# Side-chain swaps in an antibody Fv directed at an AMIN domain

Target, an AMIN domain-containing protein from unclassified Candidatus Rokubacteria (possibly a single domain of it): MAYKSFALDKPSRVVVDFERAQLAMADDDTIEVGNAILRRIRSSQSSPTSVRVVLDLARPRPFWIEPQAEGVVIHLGAARRP

Starting Fv: VH: EVKLEESGGGLVQPGGSMKLSCAASGFTFSEHLMDWVRQSPEKGLEWVAEIRNKQNNYAIHYAESVKGRFTVSRDDSKSSVYLQMNSLRAEDTGIYYCSGAGLLYWGQGTLVTVSA VL: QVVLTQSPGIMSASPGEKVTITCSASSSLSFIYWFQQKPGTSPKLWIYSTSSRVSGVPARFRGSGSGTSYSLTISRMEAEDAATYYCQQSTKLPLTFGGGTKLEIK

Predicted structure:
Amino acid sequence: MAYKSFALDKPSRVVVDFERAQLAMADDDTIEVGNAILRRIRSSQSSPTSVRVVLDLARPRPFWIEPQAEGVVIHLGAARRP
Amino acid sequence: EVKLEESGGGLVQPGGSMKLSCAASGFTFSEHLMDWVRQSPEKGLEWVAEIRNKQNNYAIHYAESVKGRFTVSRDDSKSSVYLQMNSLRAEDTGIYYCSGAGLLYWGQGTLVTVSA
Amino acid sequence: QVVLTQSPGIMSASPGEKVTITCSASSSLSFIYWFQQKPGTSPKLWIYSTSSRVSGVPARFRGSGSGTSYSLTISRMEAEDAATYYCQQSTKLPLTFGGGTKLEIK
Repeated sequence: MAYKSFALDKPSRVVVDFERAQLAMADDDTIEVGNAILRRIRSSQSSPTSVRVVLDLARPRPFWIEPQAEGVVIHLGAARRP
Repeated sequence: EVKLEESGGGLVQPGGSMKLSCAASGFTFSEHLMDWVRQSPEKGLEWVAEIRNKQNNYAIHYAESVKGRFTVSRDDSKSSVYLQMNSLRAEDTGIYYCSGAGLLYWGQGTLVTVSA
Repeated sequence: QVVLTQSPGIMSASPGEKVTITCSASSSLSFIYWFQQKPGTSPKLWIYSTSSRVSGVPARFRGSGSGTSYSLTISRMEAEDAATYYCQQSTKLPLTFGGGTKLEIK
């Protein structure tokens, strides 16, 4: 799955944009998590062909993305790569 | 305003080579995957290749019909994507479109004719 | 690869008629796109997420379906709707298009 990711400050968040992607639901979605690392996950159809997922962080965290056949795993709390 | 402009098409003999170019503007080219799609009366619209952005290691995938003969590349500093076509066959004849952001943006196309 | 079969290949409709174009997939998909193409121009993304209209697409266009069966409906044909329509899937590589439905105005 094609993607782009970056971190933002104020507030701390991780953004992942997926290309060739559609939300399963027509509406934007928010999942409240509320733990020490992750406050919530928001998603929206950001263009006809792309989806934006935002992870609202409790505080700044390094992250890395593990590609999978039908999606990604977003790892919070450590940068994985050399 | 988004623009994609293909160039480099023309007449070529079977077995020959040709390189297509596509210049992009009006969007952040380096952040988006790019595709080549071709169209002919016999086969309709046929996806040819994709090339992903730098964060995805410029990953490339080809249609089976062109694998080994075509090479896609990109130059983010020039906001351009290219298609090198070798060992051309009559069935490669068609209009070649450059497309961006997951088939959202399309150029006008450039005609490639492979004929003896 | 996923084969998309469109029906009909060609059809004509009078102004005001309801038009339905179908797209059948050889395996289940999560969603499809529809493209409109007029002679001498490139394809334009018309419907995304199976049923969502791209900005500027008239409300008379409706996409629907799921799994292996999808359709594009024009509730009231207008002359400007004469074009070729393609369904397209991006669920699996290689990306594939339907064979197209050429819609003509009577």

The site includes the target's N-terminal residues Met1 to Ser5, the stretch from Glu19 to Leu23, and a loop holding Pro48 and Thr49. It offers exposed backbone, both kinds of charge and some nonpolar surface. Antibody residues are marked HC (heavy chain) or LC (light chain) and numbered sequentially along each chain; unmarked residues belong to the target.

All structures here are predictions, and every effect on binding is computed from them rather than measured. Each variant is built on, and compared with, the running best, initially the starting Fv.

## 1. HC Asn56 to Ala

Swapping HC Asn56 to Ala in CDR-H2 is predicted to destabilize the complex. The asparagine lies against Tyr3 and hydrogen-bonds to its backbone, whereas alanine only grazes Met1 and Ala2. Elsewhere, LC Val54 loses touch with Pro48. The missing amide is the likely cause, since a methyl group cannot pair with exposed backbone. The swap is dropped.

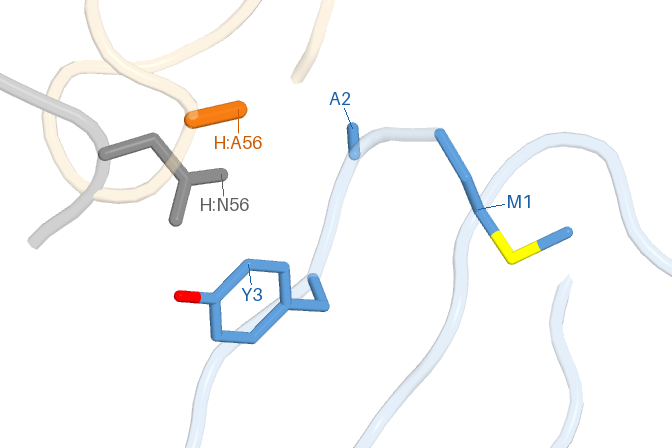
HC Asn56 to Ala near Met1, Ala2 and Tyr3, with the old side chain gray, the new one orange and target residues blue. Here and below, any dashes link polar atoms that lie close in one sampled model; the text counts only contacts that most of the models share.

## 2. HC Leu33 to Phe, HC Gly102 to Ser

HC Leu33 to Phe in CDR-H1 and HC Gly102 to Ser in CDR-H3 bring a large predicted loss. The leucine rests on Glu19 and Arg20, its backbone hydrogen-bonding to Glu19, while the glycine just brushes both residues and Thr49. Added bulk may crowd this region, but the variant has no reliable modelled pose to show it. Neither swap is kept.

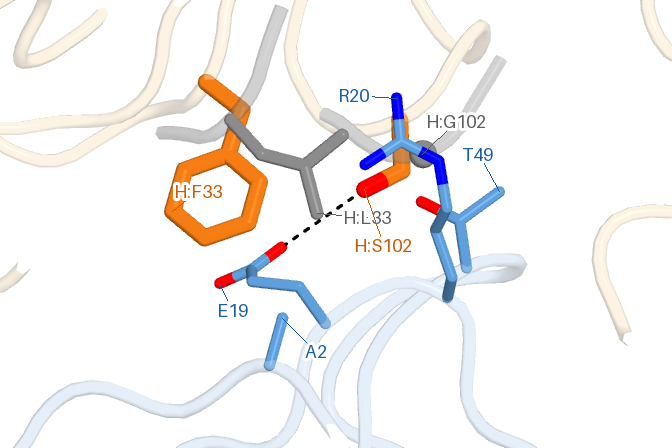
HC Leu33 to Phe and HC Gly102 to Ser, with Ala2, Glu19, Arg20 and Thr49.

## 3. HC Arg52 to Phe, HC Gly102 to Ile

With HC Arg52 to Phe in CDR-H2 and HC Gly102 to Ile, computed binding goes down sharply. The model cannot place the Fv with confidence. The arginine had covered Met1 and Ala2, and isoleucine brings a branched hydrocarbon toward the charged Glu19 and Arg20. Either change could be responsible, and both are discarded.

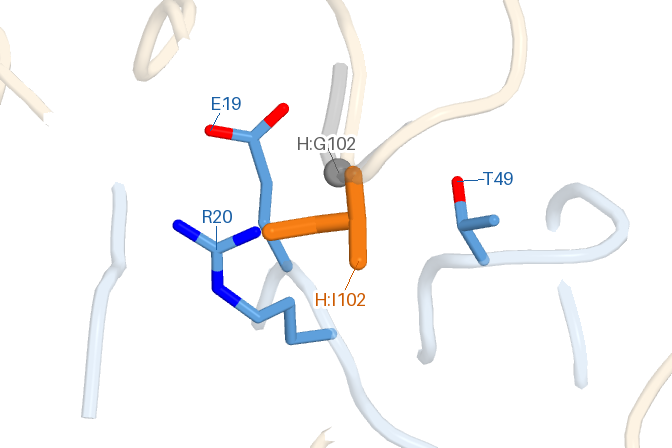
HC Gly102 to Ile overlaid on the earlier design's pose, with Glu19, Arg20 and Thr49.

## 4. HC Glu31 to Trp, HC His32 to Asn

The CDR-H1 swaps HC Glu31 to Trp and HC His32 to Asn underperform badly in silico. In the running best, the glutamate forms a salt bridge with Lys4 and the histidine hydrogen-bonds to Glu19. Tryptophan has no charge to offer, and asparagine may be too short, though the new pose is too uncertain to tell. The starting Fv stays.

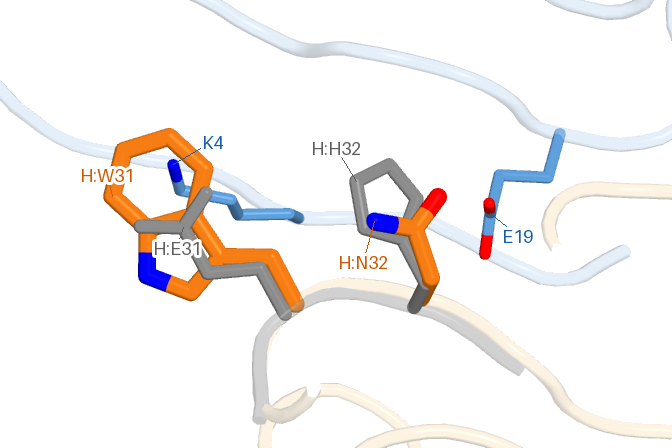
HC Glu31 to Trp and HC His32 to Asn overlaid on the earlier design's pose, with Lys4 and Glu19.

## 5. HC Glu31 to Lys, HC Arg52 to Trp

Predicted affinity decreases steeply when HC Glu31 to Lys accompanies HC Arg52 to Trp. No dependable pose emerges. Lysine would turn the attraction to Lys4 into repulsion, and tryptophan would put a rigid ring where flexible arginine meets Met1 and Ala2. Both explanations are plausible, and neither swap is retained.

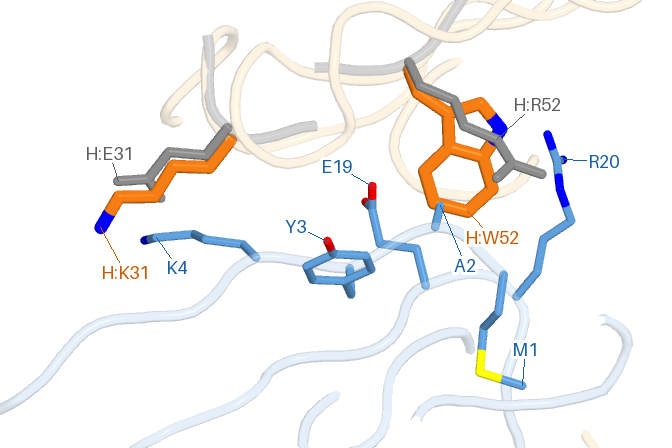
HC Arg52 to Trp and HC Glu31 to Lys overlaid on the earlier design's pose, with Met1 to Lys4, Glu19 and Arg20.

## 6. HC Glu50 to Leu, LC Tyr48 to Trp

HC Glu50 to Leu in CDR-H2, paired with LC Tyr48 to Trp in the framework, is predicted to destabilize the complex severely. The binding arrangement becomes uncertain. Leucine cannot replace the glutamate's salt bridge to Arg20, and tryptophan enlarges the ring that sits against Pro48. Lost charge pairing is a reasonable suspect, but it is not tested alone. The pair is dropped.

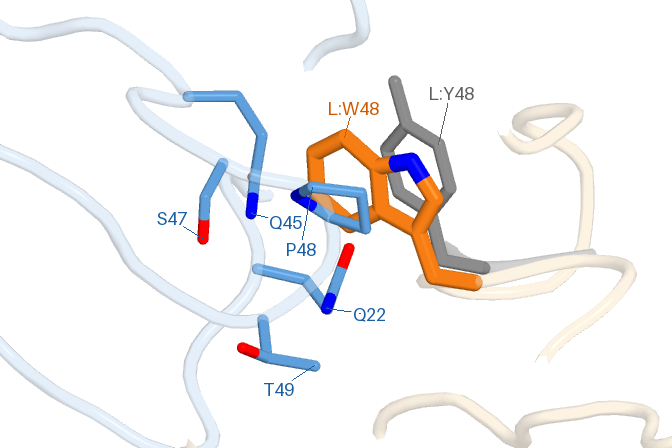
LC Tyr48 to Trp overlaid on the earlier design's pose, with Gln22, Gln45, Ser47, Pro48 and Thr49.

## 7. HC Asn53 to Trp, LC Phe31 to Gln

HC Asn53 to Trp in CDR-H2 and LC Phe31 to Gln in CDR-L1 leave computed binding about level. Tryptophan gives up a hydrogen bond to the Tyr3 backbone but spreads over Ala2, Tyr3, Lys4 and Glu19. Glutamine meets Gln22, as phenylalanine did. HC Arg52 gains a hydrogen bond to the Met1 backbone, while packing is lost between LC Tyr33 and Thr49 and between LC Ser49 and Gln22. These changes may cancel, and the running best is unchanged.

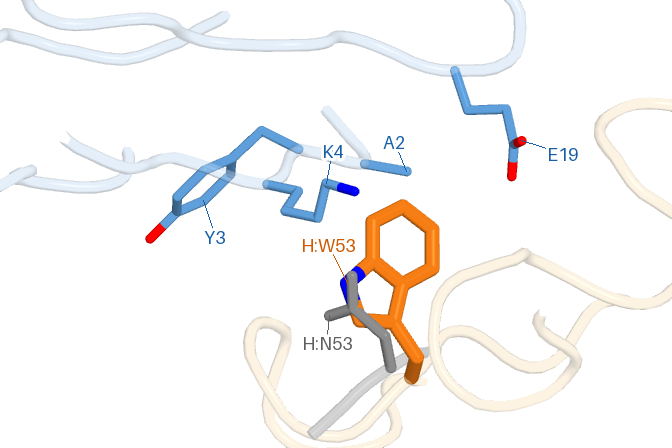
HC Asn53 to Trp, with Ala2, Tyr3, Lys4 and Glu19.

## 8. HC Asp35 to Ile

The single swap HC Asp35 to Ile in CDR-H1 produces a large predicted loss. Aspartate joins HC Glu50 in forming salt bridges to Arg20; with isoleucine, the model finds no convincing pose. Arg20 apparently needs this carboxylate even when the other remains, so the aspartate stays.

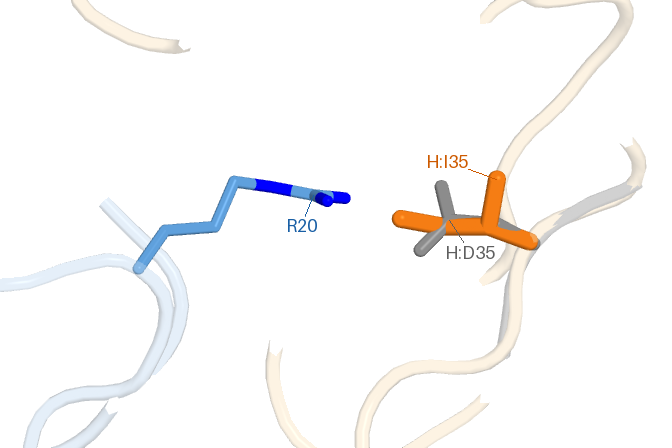
HC Asp35 to Ile overlaid on the earlier design's pose, with Arg20.

## 9. LC Tyr33 to Trp

LC Tyr33 to Trp in CDR-L1 makes little difference to predicted affinity. Tryptophan still lies against Gln22 and Thr49 and also reaches Arg20, but lacks tyrosine's hydrogen bond to Gln22. HC Leu104 picks up Thr49 as LC Val54 leaves Pro48. Broader packing seems to offset the lost bond without improving on it, and tyrosine is retained.

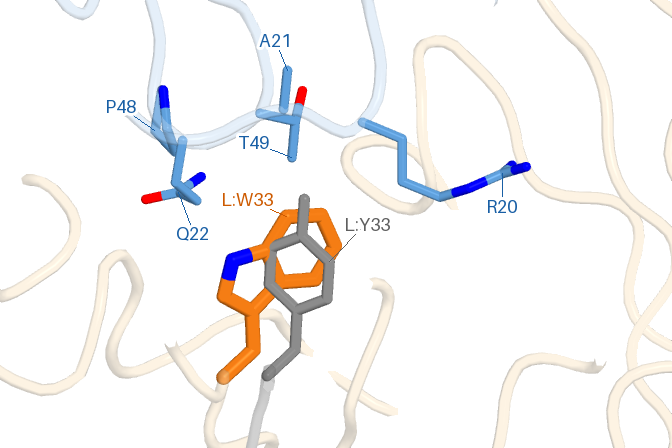
LC Tyr33 to Trp, with Arg20, Ala21, Gln22, Pro48 and Thr49.

## 10. HC Leu33 to Asn, LC Phe31 to His

Computed binding goes far down with HC Leu33 to Asn and LC Phe31 to His. Both put more polar side chains in place of hydrophobic ones, which lay against Glu19 and Arg20 and against Gln22, respectively. The new contacts cannot be modelled reliably. Because the earlier variant with LC Gln31 held level, the leucine is the likelier loss. Both swaps are set aside.

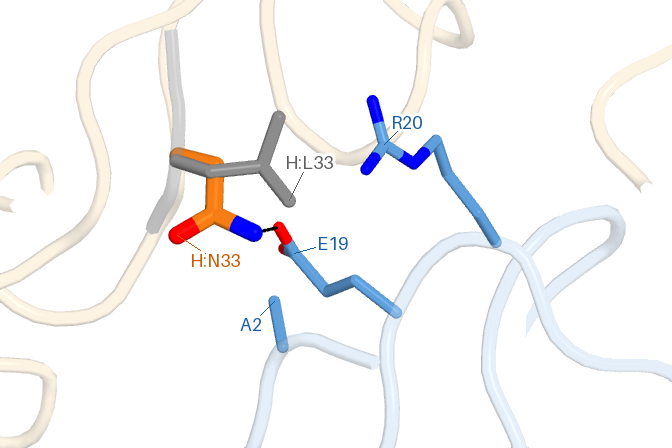
HC Leu33 to Asn, with Ala2, Glu19 and Arg20.

## 11. HC Glu31 to Asp, LC Leu95 to His

HC Glu31 to Asp, together with LC Leu95 to His in CDR-L3, is predicted to stabilize the complex. The shorter acid preserves the packing and salt bridge with Lys4. Histidine lies against Arg20 as leucine did and adds a hydrogen bond, which an uncharged imidazole can accept. That bond may explain the gain, although the swaps are not tested separately. This variant becomes the running best.

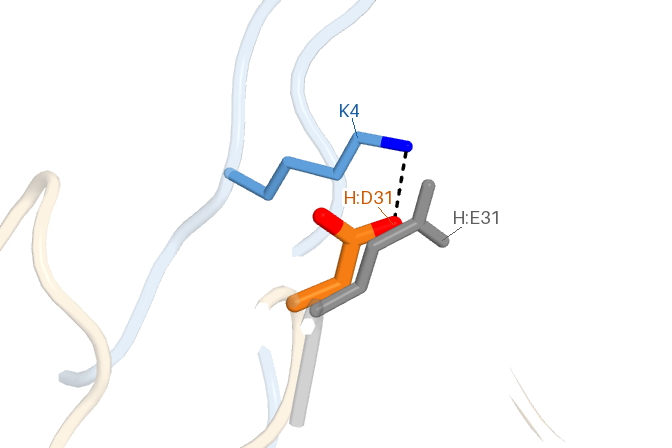
HC Glu31 to Asp, with Lys4.

## 12. HC Leu104 to Tyr, LC Tyr33 to Asn

Combining HC Leu104 to Tyr in CDR-H3 with LC Tyr33 to Asn gives a predicted loss. The new tyrosine takes over leucine's contact with Pro48. Asparagine, however, keeps no consistent hold on the target, giving up the hydrogen bond to Gln22 and the packing on Gln22 and Thr49. The backbone of LC Ser49 also loses its bond to Gln22. This suggests that LC position 33 needs a ring's reach, and neither swap is carried forward.

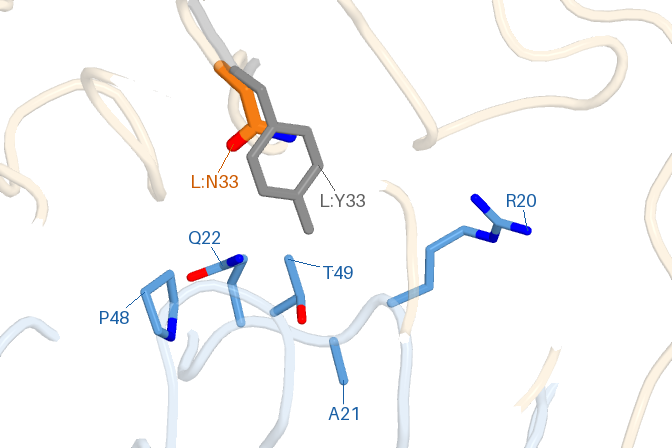
LC Tyr33 to Asn, with Arg20, Ala21, Gln22, Pro48 and Thr49.

## 13. HC Gln55 to Glu

The CDR-H2 swap HC Gln55 to Glu outperforms the running best in silico. Like glutamine, glutamate runs along Tyr3, Lys4 and Ser5, hydrogen-bonding to both the backbone and side chain of Ser5. HC Arg52 gains a bond to the Met1 backbone. With the shape preserved, the benefit may come from stronger hydrogen bonds or attraction to nearby Lys4, though no new salt bridge appears. The swap joins the running best.

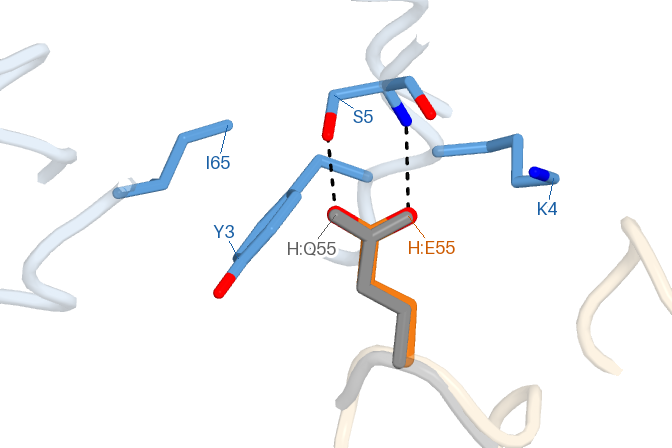
HC Gln55 to Glu, with Tyr3, Lys4, Ser5 and Ile65.

## 14. LC Ser90 to Thr

Predicted affinity holds roughly steady with LC Ser90 to Thr in CDR-L3. Serine only skims Arg20 in the running best, whereas threonine, with its extra methyl group, settles against it. The added contact appears too modest to matter, and serine stays.

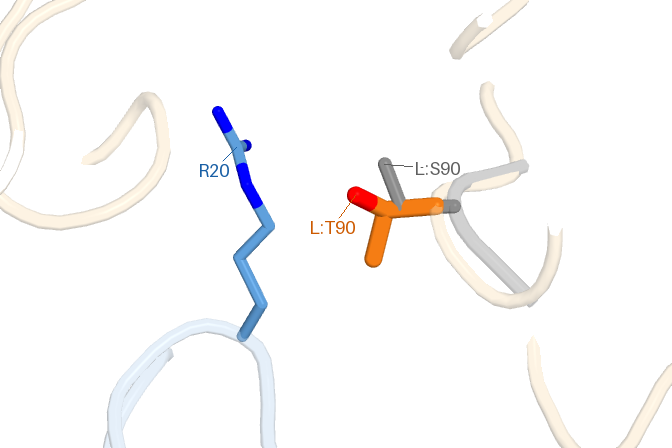
LC Ser90 to Thr, with Arg20.

## 15. HC Gly102 to Glu

HC Gly102 to Glu on its own causes a large predicted loss. The glycine makes only glancing contact with Arg20 and Thr49, yet glutamate leaves the Fv without a credible pose, despite a charge that might suit Arg20. Variants with serine or isoleucine here fared similarly, albeit with second swaps. The position probably lacks room for a side chain or needs glycine's backbone freedom. Glycine is kept.

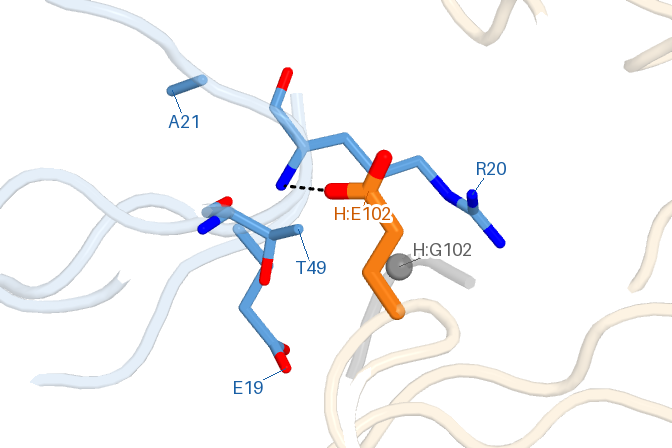
HC Gly102 to Glu, with Glu19, Arg20, Ala21 and Thr49.

## 16. HC Glu55 to Asp, LC Phe31 to Tyr

With HC Glu55 to Asp and LC Phe31 to Tyr, computed binding goes down. Aspartate still touches Lys4 and bonds to the Ser5 backbone, but loses the packing on Tyr3 and Ser5 and the bond to the Ser5 hydroxyl. Tyrosine preserves the Gln22 contact; meanwhile LC Ser90 closes on Arg20 and LC Tyr33 leaves Thr49. The shorter acid is the likelier cause, implying that length matters as well as charge. Neither swap is kept.

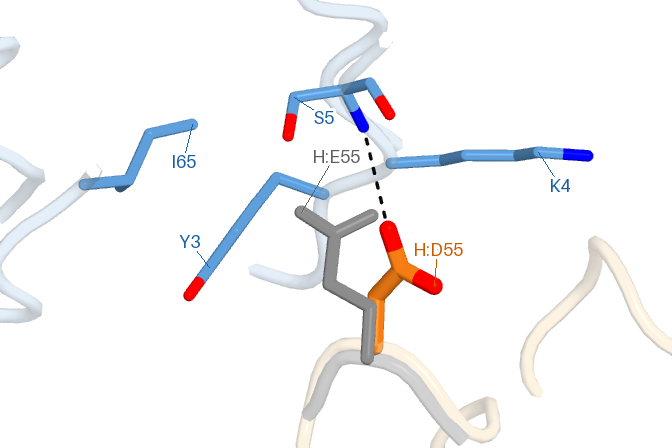
HC Glu55 to Asp, with Tyr3, Lys4, Ser5 and Ile65.

## 17. HC His32 to Arg, HC Arg52 to Pro

Predicted affinity increases with HC His32 to Arg and HC Arg52 to Pro. At HC position 32, a salt bridge to Glu19 replaces histidine's hydrogen bond and packing. Proline only grazes Ala2, giving up the old packing on Met1 and Ala2 and the bond to the Met1 backbone. The new charge pair may outweigh those losses, or proline may help by stiffening CDR-H2. Both swaps enter the running best.

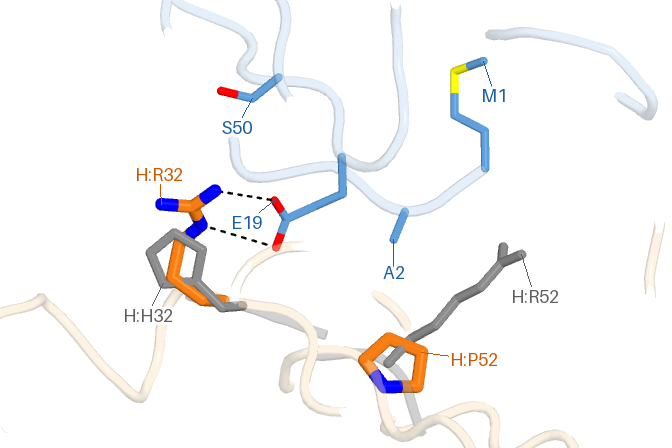
HC His32 to Arg and HC Arg52 to Pro, with Met1, Ala2, Glu19 and Ser50.

## 18. HC Leu33 to Asn, HC Glu55 to Ser

HC Leu33 to Asn with HC Glu55 to Ser underperforms by a wide margin in silico. Asparagine keeps the Glu19 contacts but no longer covers Arg20, and serine merely brushes Lys4, losing its hold on Tyr3 and Ser5. Hydrogen bonds from HC Asn53 to the Tyr3 backbone and from the LC Ser49 backbone to Gln22 also disappear. New contacts of LC Phe31 with Ala21 and LC Ser90 with Arg20 evidently do not compensate. Both side chains may be poor fits, and both are dropped.

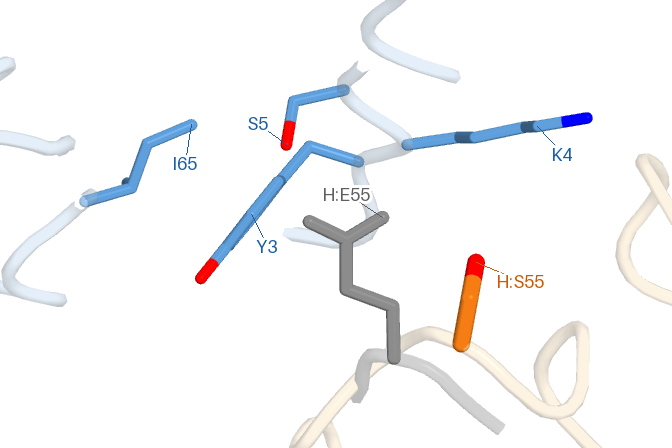
HC Glu55 to Ser, with Tyr3, Lys4, Ser5 and Ile65.

## The resulting design

Variant 17 is the overall best, with a confidently modelled interface and a large predicted gain over the starting Fv. It carries HC Asp31, HC Arg32, HC Pro52, HC Glu55 and LC His95.

Final Fv: VH: EVKLEESGGGLVQPGGSMKLSCAASGFTFSDRLMDWVRQSPEKGLEWVAEIPNKENNYAIHYAESVKGRFTVSRDDSKSSVYLQMNSLRAEDTGIYYCSGAGLLYWGQGTLVTVSA VL: QVVLTQSPGIMSASPGEKVTITCSASSSLSFIYWFQQKPGTSPKLWIYSTSSRVSGVPARFRGSGSGTSYSLTISRMEAEDAATYYCQQSTKLPHTFGGGTKLEIK

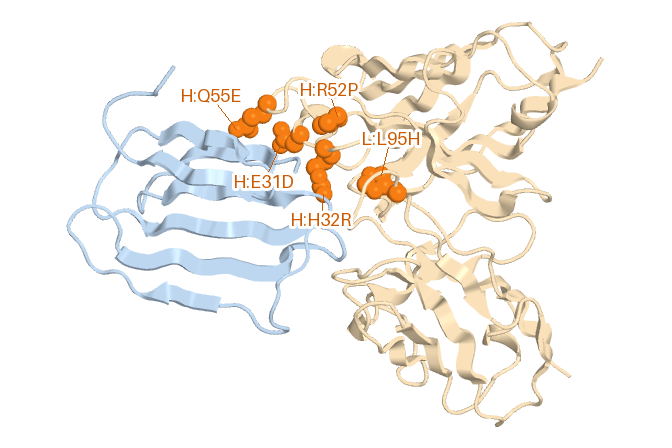
The whole final complex, with the target pale blue, the Fv pale orange and side chains that differ from the start as orange spheres.

## What this target wants from a binder

The predictions favor a matching partner for each charge at the site. Arg20 is held by the acids HC Asp35 and HC Glu50, with hydrophobic HC Leu33 alongside and LC His95 adding a hydrogen bond. Lys4 pairs with an acid at HC position 31, and Glu19 with arginine at HC position 32. The case for HC Asp35 is the most direct, since it was swapped alone.

Along the N-terminal strand, the models favor polar side chains of sufficient reach: HC Asn56 for the Tyr3 backbone, supported by HC Asn53, and glutamate at HC position 55 for Ser5. Close contact with Met1 appears dispensable. Around Gln22 and Thr49, they favor an aromatic at LC position 33 and preserved hydrogen bonds from LC Ser49, while HC Leu104 and LC Tyr48 provide nonpolar cover for Pro48.

The predictions argue against removing the acids that face Arg20 and Lys4, shortening HC positions 55 and 56, or replacing HC Leu33 or HC Gly102, although several of these lessons rest on paired swaps. Extra packing alone, as with LC Thr90, brings no clear computed benefit.